Designing an antibody against a Fictibacillus sterol carrier protein domain

Our target is a sterol carrier protein domain-containing protein from Fictibacillus, possibly just one domain of it.

Here is its sequence: MARIVDVEGFLKQYPFKAIESPISISVTDEKAEWNNRTYSISQNEIVSKPASEKGMLSMDVQTLTAVLLGSQKPAFLHECGRISGKKEDVLQFEQCITKLPAAFIDFF

And here is our starting antibody Fv: VH: EVQLVESGGGLVQPGGSLKLSCAASGFTVNSYATHWVRQASGKGLEWVGRILSWRLASATAYAASMRGRLTISRDDSKNTAFLQMNSLKSDDTAMYYCVISEGPTSRQWGQGTLVTVSS VL: DIVMTQSPLSLSVTPGEPASISCRSSQSLLFLKKYNFLEWYLQKPGQSPQPLIYLASKRASGVPDRFSGSGSGTDFTLKIIRVEAEDAGTYYCMQSFELPYTFGQGTRLEIK

Predicted structure:
Amino acid sequence: MARIVDVEGFLKQYPFKAIESPISISVTDEKAEWNNRTYSISQNEIVSKPASEKGMLSMDVQTLTAVLLGSQKPAFLHECGRISGKKEDVLQFEQCITKLPAAFIDFF
Amino acid sequence: EVQLVESGGGLVQPGGSLKLSCAASGFTVNSYATHWVRQASGKGLEWVGRILSWRLASATAYAASMRGRLTISRDDSKNTAFLQMNSLKSDDTAMYYCVISEGPTSRQWGQGTLVTVSS
Amino acid sequence: DIVMTQSPLSLSVTPGEPASISCRSSQSLLFLKKYNFLEWYLQKPGQSPQPLIYLASKRASGVPDRFSGSGSGTDFTLKIIRVEAEDAGTYYCMQSFELPYTFGQGTRLEIK
Repeated sequence: MARIVDVEGFLKQYPFKAIESPISISVTDEKAEWNNRTYSISQNEIVSKPASEKGMLSMDVQTLTAVLLGSQKPAFLHECGRISGKKEDVLQFEQCITKLPAAFIDFF
Repeated sequence: EVQLVESGGGLVQPGGSLKLSCAASGFTVNSYATHWVRQASGKGLEWVGRILSWRLASATAYAASMRGRLTISRDDSKNTAFLQMNSLKSDDTAMYYCVISEGPTSRQWGQGTLVTVSS
Repeated sequence: DIVMTQSPLSLSVTPGEPASISCRSSQSLLFLKKYNFLEWYLQKPGQSPQPLIYLASKRASGVPDRFSGSGSGTDFTLKIIRVEAEDAGTYYCMQSFELPYTFGQGTRLEIK
């Protein structure tokens, strides 16, 4: 289905809801090696770090895409084993997700 | 200058197939979402589907009434988007337009290609 | 699906006089309290639709300033301050807030 080809670029443009404390996500991507990183997400700032610096949450790029494009909720994906991490951290991440209008996605 | 030219329309029997083309010039088609919209004679406009840019892995979406009968694709070497239509019915008779969103500005429409499904 | 309702469905206007077309959506098209995902198109006889307005109020490239769009949320208006003969055709609003994109039924503008 959809797959984010440039995770860092997408995250920098994504309109997260208010982020009260930083969220870090380790992303794996079997096809695009440049996406194999840990991303720290705070209000108005995305910091890309080496994969060796494990984030609060871990997921593959397909899972991240499903979350950011709004097709699946982080809590559901955590229950089925697609997101690794503490339950409270998953719920924190879920609170930051915005439902994007369809035409907004046309411009990515 | 930016242009979109649809082609591949024509007369087809019910149950048949057609592949429509949307050839672009003046810009790179895979960098933008391409939409297909149709209009039956004397009727309004109906969205049928779209393909997203390569940055979102060219993900497709289709109108519920068309699901399972359409495939939207792109050929980057030809700078062309396609609408493959199968199992055509008489109520698929319409002018088909491709529509491309180049950035945050207004959308570009082609001239349309006519599909007539008649027994 | 978001239902788009235009009114009137037809109007006849004397050249030089104003025209106003209303478009209402069954759900709000407003994003981030700022962006309304509503577009206006003109389809002249025998032609494909051409863009007039995007994001409810922004004129597309090459569109004369006699055309203006306004409104927010669920209620939108297209205005032509001085109608000209070349403005004849059918006007459509379209929402691009969620798939499927949906259009109003159209408003046919005739010039008397």

The site joins the target's two ends: the N-terminal M1 to V5, with F10 and P15, and the largely helical C-terminal stretch from T98 to F108. Numbering runs sequentially along each chain, without an antibody scheme. Every structure and effect you'll hear about is computed, and real binding may differ. Each mutant is compared with the parent sequence, our best design up to that point.

1. We begin with heavy-chain S101→P, and predicted affinity holds about steady. In CDR-H3, serine only grazes target D106, whereas proline rests against it. Heavy-chain A33 gains a backbone hydrogen bond to D106, but light-chain F37 loses target F104, so the changes may cancel. We keep the parent sequence.

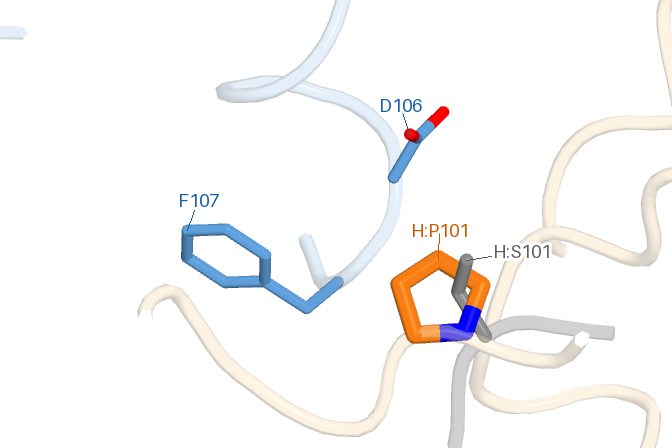
Heavy-chain S101→P beside target D106 and F107, with the old side chain gray, the new one orange and target residues blue. Only one of the repeated predictions is pictured each time, with dashes for its possible hydrogen bonds; the discussion ignores those that don't recur across predictions.

2. Here's my read on light-chain E98→Q: probably a gain in affinity. Both side chains merely brush target A102 from CDR-L3, so the contacts don't explain it, though shedding a negative charge might help. This becomes the parent sequence.

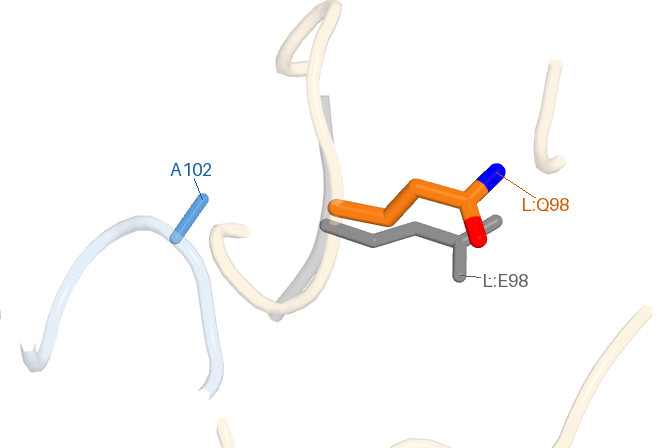
Light-chain E98→Q beside target A102.

3. With heavy-chain W54→F + R55→I, we expect much weaker binding than the parent's. In CDR-H2, the smaller ring hardly reaches target V5. Isoleucine keeps the backbone bond to V5 and still touches target F108, but loses arginine's hydrogen bond to the F108 backbone. Either loss could matter.

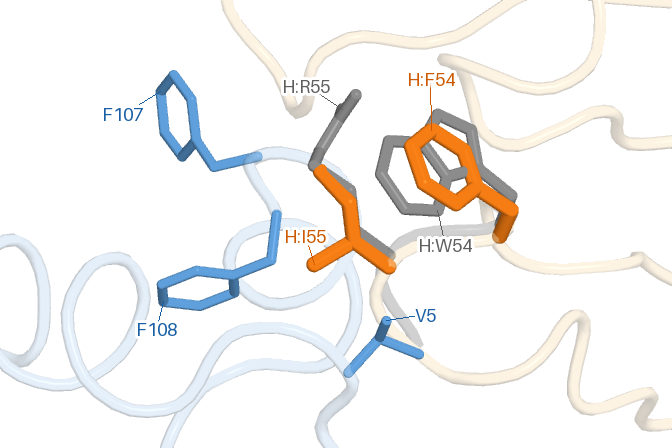
Heavy-chain W54→F + R55→I with target V5, F107 and F108.

4. Through heavy-chain A59→V we add two methyl groups, and predicted affinity falls sharply. Valine still meets target A2, but heavy-chain L56 and A57 lose their packing against target I4 and R3. I infer that the extra bulk pushes CDR-H2 off the N-terminal strand.

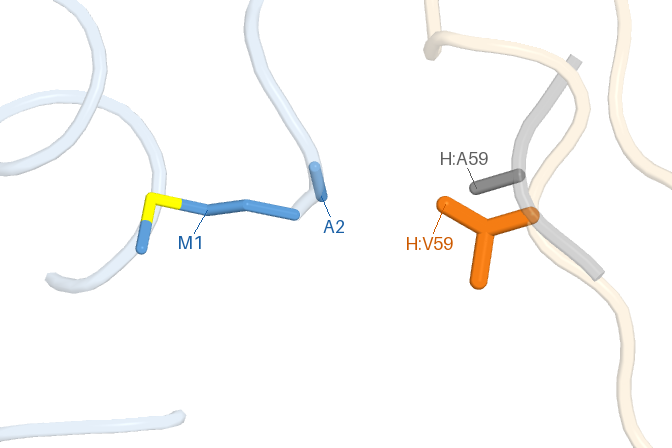
Heavy-chain A59→V with target M1 and A2.

5. My read on heavy-chain G103→N + R107→H: probably a loss in affinity. Both CDR-H3 positions give up faint contacts with target A103 and D106, and only skim target F107. Heavy-chain S101, which hydrogen-bonds to D106 in the current parent, loses that bond, suggesting a shifted loop.

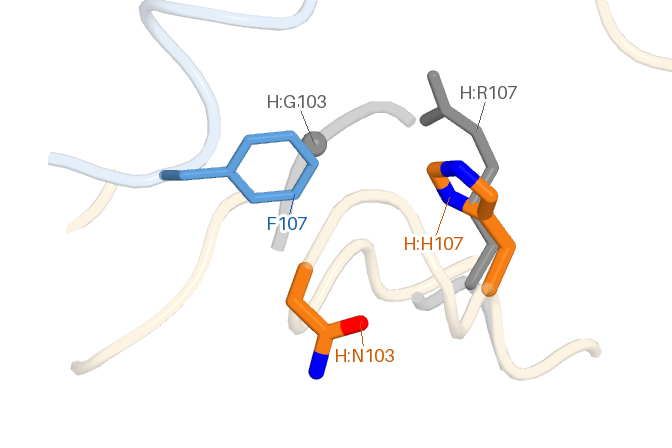
Heavy-chain G103→N + R107→H near target F107, with the old binder laid onto the new pose.

6. The binder with heavy-chain S101→A + R107→K + light-chain F97→L is predicted to bind less avidly than its parent. Alanine has no hydroxyl for target D106 and leans on target F107 instead, while lysine makes no lasting contact. Leucine preserves the contacts with target P101 and A102. Light-chain F31 and F37 both release target F104, and no single mutation can be blamed.

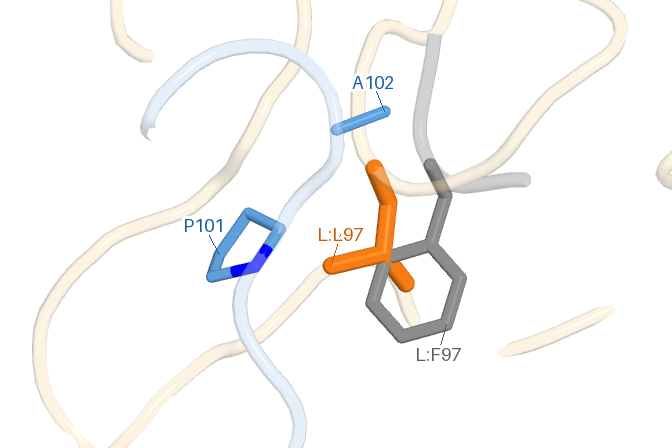
Light-chain F97→L with target P101 and A102.

7. Next come heavy-chain L52→Y + G103→K + light-chain F97→W, and predicted affinity rises. Tyrosine takes over leucine's contact with target I105, and lysine only grazes target F107. Tryptophan keeps the packing against target P101 and the backbone bond to A102. Larger rings may cover these nonpolar residues better, but we can't divide the credit. The heavy-chain S101 bond to target D106 goes here too, so it seems dispensable. We carry all three forward.

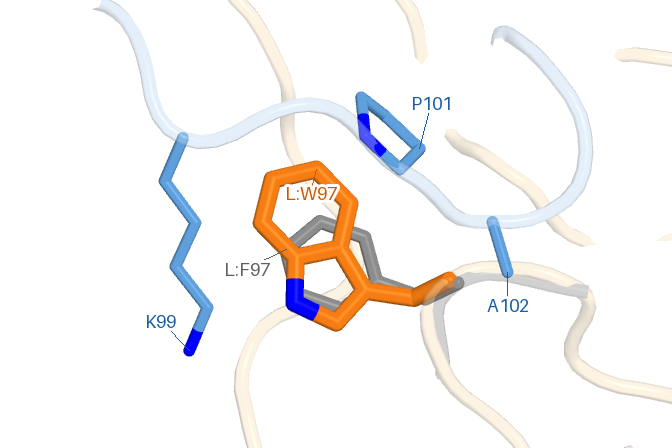
Light-chain F97→W with target K99, P101 and A102.

8. How do I read heavy-chain S101→P + E102→L? Probably a gain in affinity. Serine lay against target F107, and proline spans both D106 and F107. Leucine, like glutamate, hardly touches F107, and heavy-chain R107 loses a salt bridge to D106. Proline alone made little difference earlier, so removing the charge, or the new background, may matter. This is our new parent sequence.

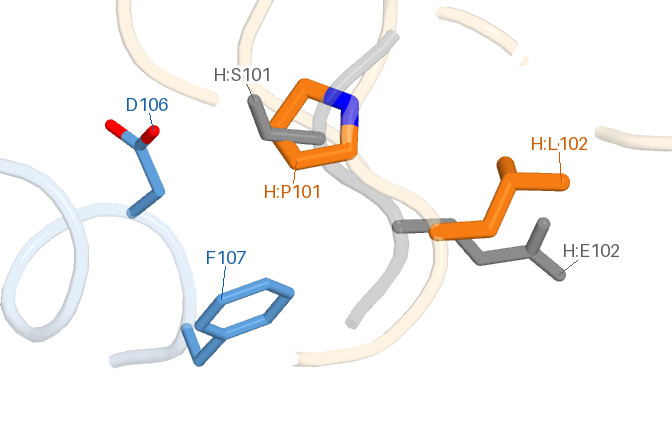
Heavy-chain S101→P + E102→L with target D106 and F107.

9. With light-chain F37→R + S96→N, the model expects far weaker binding. In the parent, F37 covers target P101, A103 and F104, and S96 makes a backbone bond to A103. The mutant has no reliable placement, but a charge on that greasy patch is a plausible cause.

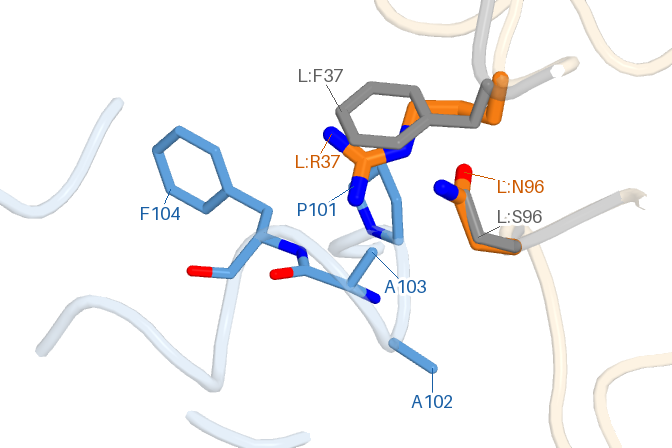
Light-chain F37→R + S96→N, laid onto the parent's pose, with target P101, A102, A103 and F104.

10. We modify CDR-L1 through light-chain F31→I, and predicted affinity falls. Phenylalanine reaches target T98, L100, P101 and F104, while isoleucine retains only P101. Despite new contacts elsewhere, being hydrophobic seems insufficient here without the ring's breadth.

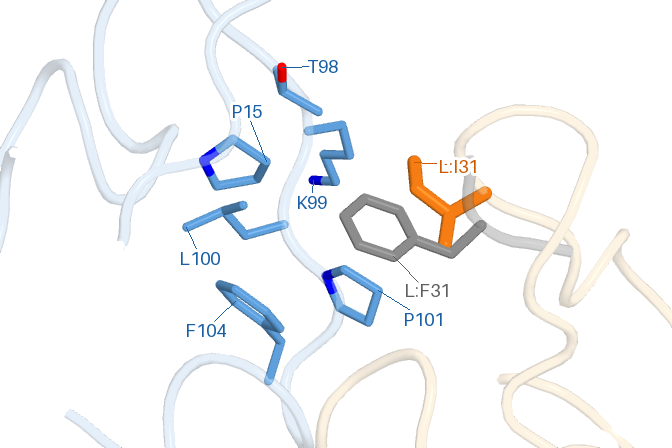
Light-chain F31→I with target T98, L100, P101 and F104.

11. My read on heavy-chain R50→H + L56→Q: probably a large loss in affinity. In the parent, R50 lies at the fringe of target D106, and L56 nestles against target I4 and F10. The mutant can't be placed with confidence. A polar amide would suit those oily partners poorly, though histidine may contribute.

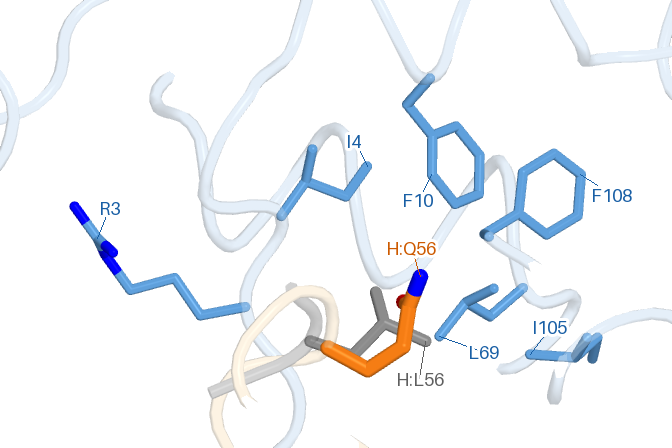
Heavy-chain L56→Q, laid onto the parent's pose, with target I4, F10, I105 and F108.

12. The heavy-chain R50→G + P101→I mutant is predicted to bind much less avidly. Glycine gives up arginine's slight contact with target D106, and isoleucine keeps D106 but loses target F107. Light-chain packing against target A103 and F104 also thins. Both mutations allow more backbone freedom, which might unsettle the loops.

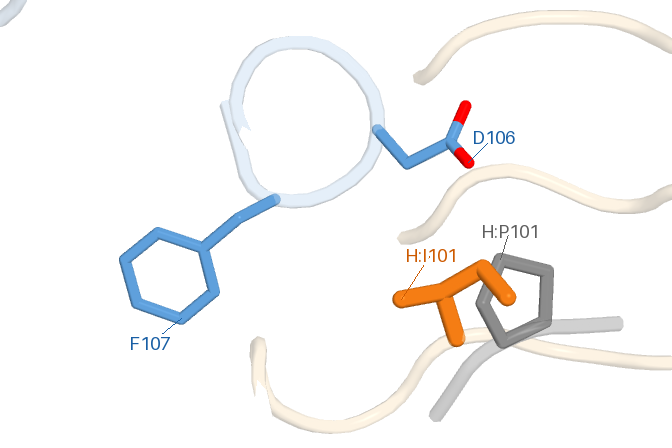
Heavy-chain P101→I with target D106 and F107.

13. Now we alter CDR-H2 through heavy-chain R55→W + L56→D, and computed affinity drops steeply. Tryptophan moves to target R3, giving up arginine's hydrogen bonds to target V5 and F108. Aspartate leaves target I4 and F10 for I105. New light-chain contacts with target F107 and F108 suggest that the whole antibody has shifted.

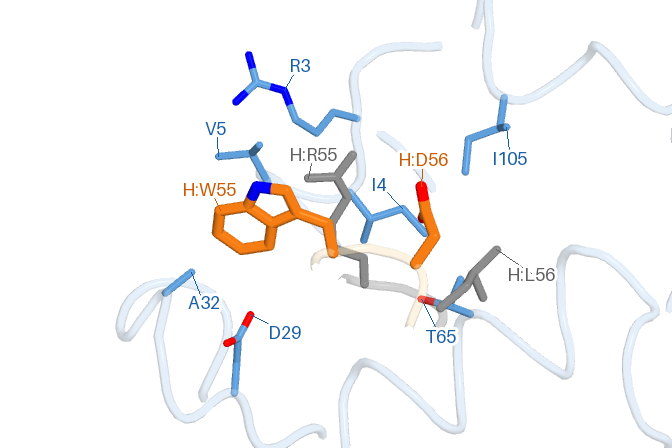
Heavy-chain R55→W + L56→D with target R3, I4, V5 and I105, the old binder laid onto the new pose.

14. Here's my read on heavy-chain L56→N: probably a large loss in affinity. Asparagine is close to leucine in size, yet no dependable binding mode emerges. This mutation stands alone, so it supports the inference that target I4 and F10 need a nonpolar partner.

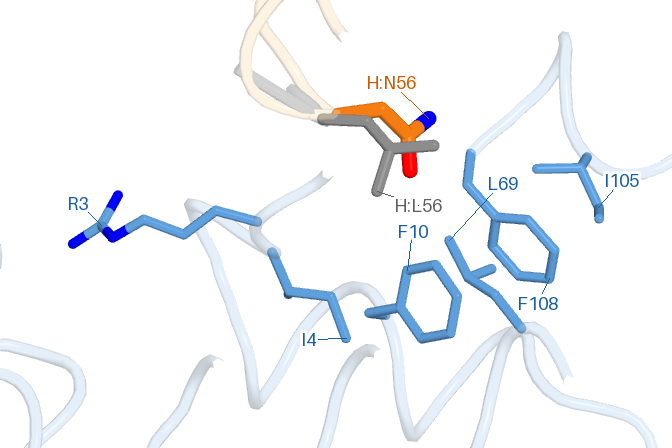
Heavy-chain L56→N, laid onto the parent's pose, with target I4, F10, I105 and F108.

15. With heavy-chain R50→L, the binder is expected to hold the target less tightly. Leucine loses arginine's marginal contact with target D106. The heavy chain gains contacts, including a salt bridge from its R107 to D106, while light-chain packing against target L100, A103 and F104 thins. Arginine may offer a helpful nearby charge or support the loops.

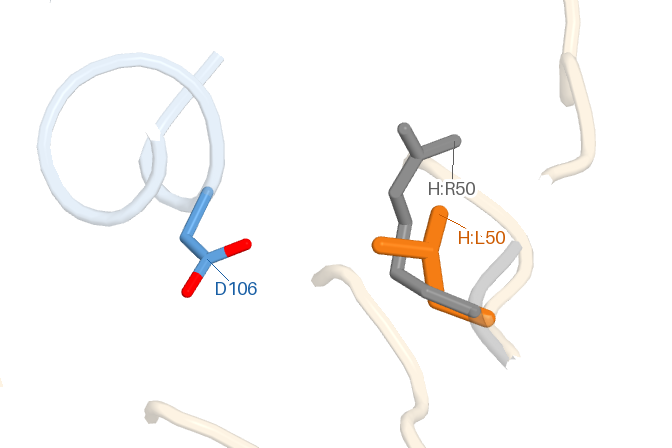
Heavy-chain R50→L near target D106.

16. We combine heavy-chain Y52→K + P101→N + light-chain F31→L, and predicted affinity plunges. In the parent, these positions cover target I105, the D106–F107 pair and the patch around target P101, respectively. The mutant's position is too uncertain to interpret, though losing three rings together plausibly costs packing.

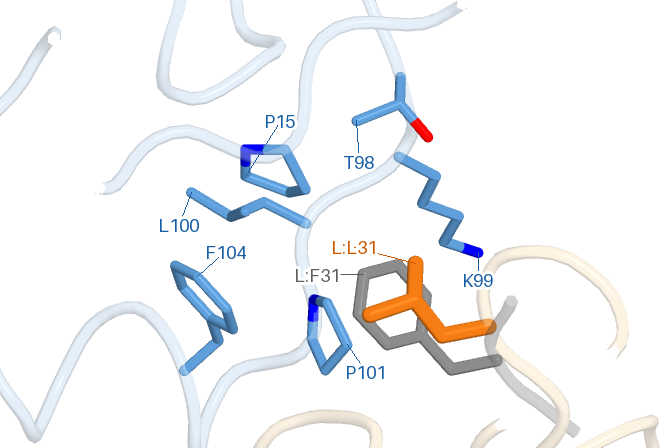
Light-chain F31→L with target T98, L100, P101 and F104.

17. And my read on heavy-chain A33→K + light-chain F37→D: probably a large loss in affinity, with no trustworthy pose. Lysine might seem a natural partner for target D106, but alanine already sits snugly there and may leave little room. Aspartate replaces the ring covering target P101, A103 and F104 with a charge. Either could be responsible.

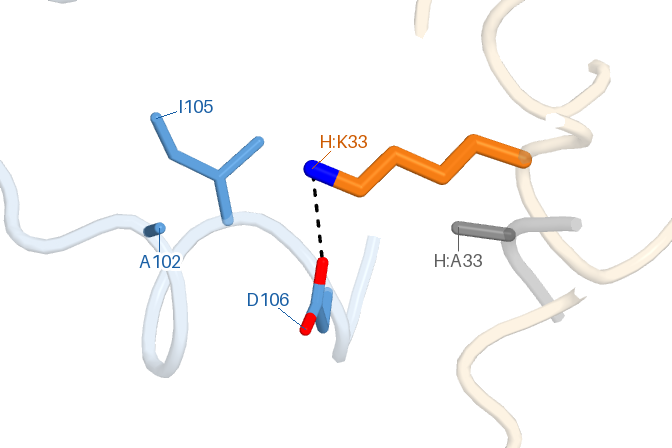
Heavy-chain A33→K with target A102, I105 and D106.

Our best design is therefore mutant 8, carrying heavy-chain L52→Y + S101→P + E102→L + G103→K and light-chain F97→W + E98→Q. It is predicted to bind far better than the start, with a confidently modelled interface.

Here is its sequence: VH: EVQLVESGGGLVQPGGSLKLSCAASGFTVNSYATHWVRQASGKGLEWVGRIYSWRLASATAYAASMRGRLTISRDDSKNTAFLQMNSLKSDDTAMYYCVIPLKPTSRQWGQGTLVTVSS VL: DIVMTQSPLSLSVTPGEPASISCRSSQSLLFLKKYNFLEWYLQKPGQSPQPLIYLASKRASGVPDRFSGSGSGTDFTLKIIRVEAEDAGTYYCMQSWQLPYTFGQGTRLEIK

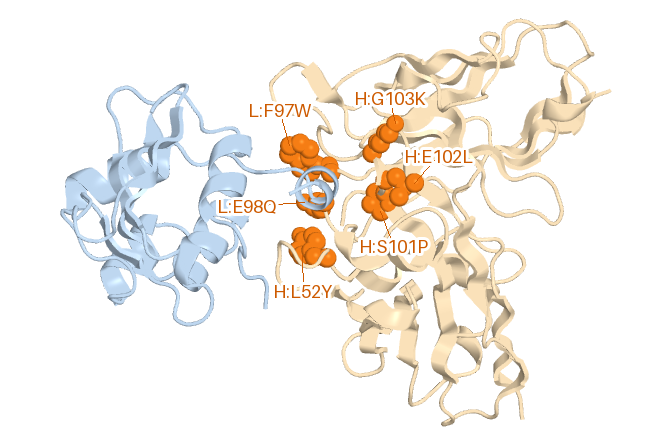
The final complex, with the target pale blue, the binder pale orange and side chains that differ from the start as orange spheres.

So what does this target want? At its N-terminal end, the predictions favor nonpolar heavy-chain L56 against target I4 and F10, and small A59 against target A2. They also favor keeping the heavy-chain W54 and R55 pair, which grips target V5 and F108.

Along the C-terminal stretch, they favor aromatic cover from light-chain F31, F37 and W97 around target P101, and from heavy-chain Y52 at target I105. Light-chain S96, W97 and Y101 supply hydrogen bonds to the backbone of target A102 and A103. Target D106 takes a hydrogen bond from heavy-chain H35, flanked by compact A33 and P101, with R50 best kept nearby. Neutral residues are favored at light-chain 98 and, less certainly, heavy-chain 102.

What the predictions discourage is polarity at heavy-chain 56, bulk at heavy-chain 59, loss of the ring at light-chain 31 and, judging only from combined mutations, charge at light-chain 37.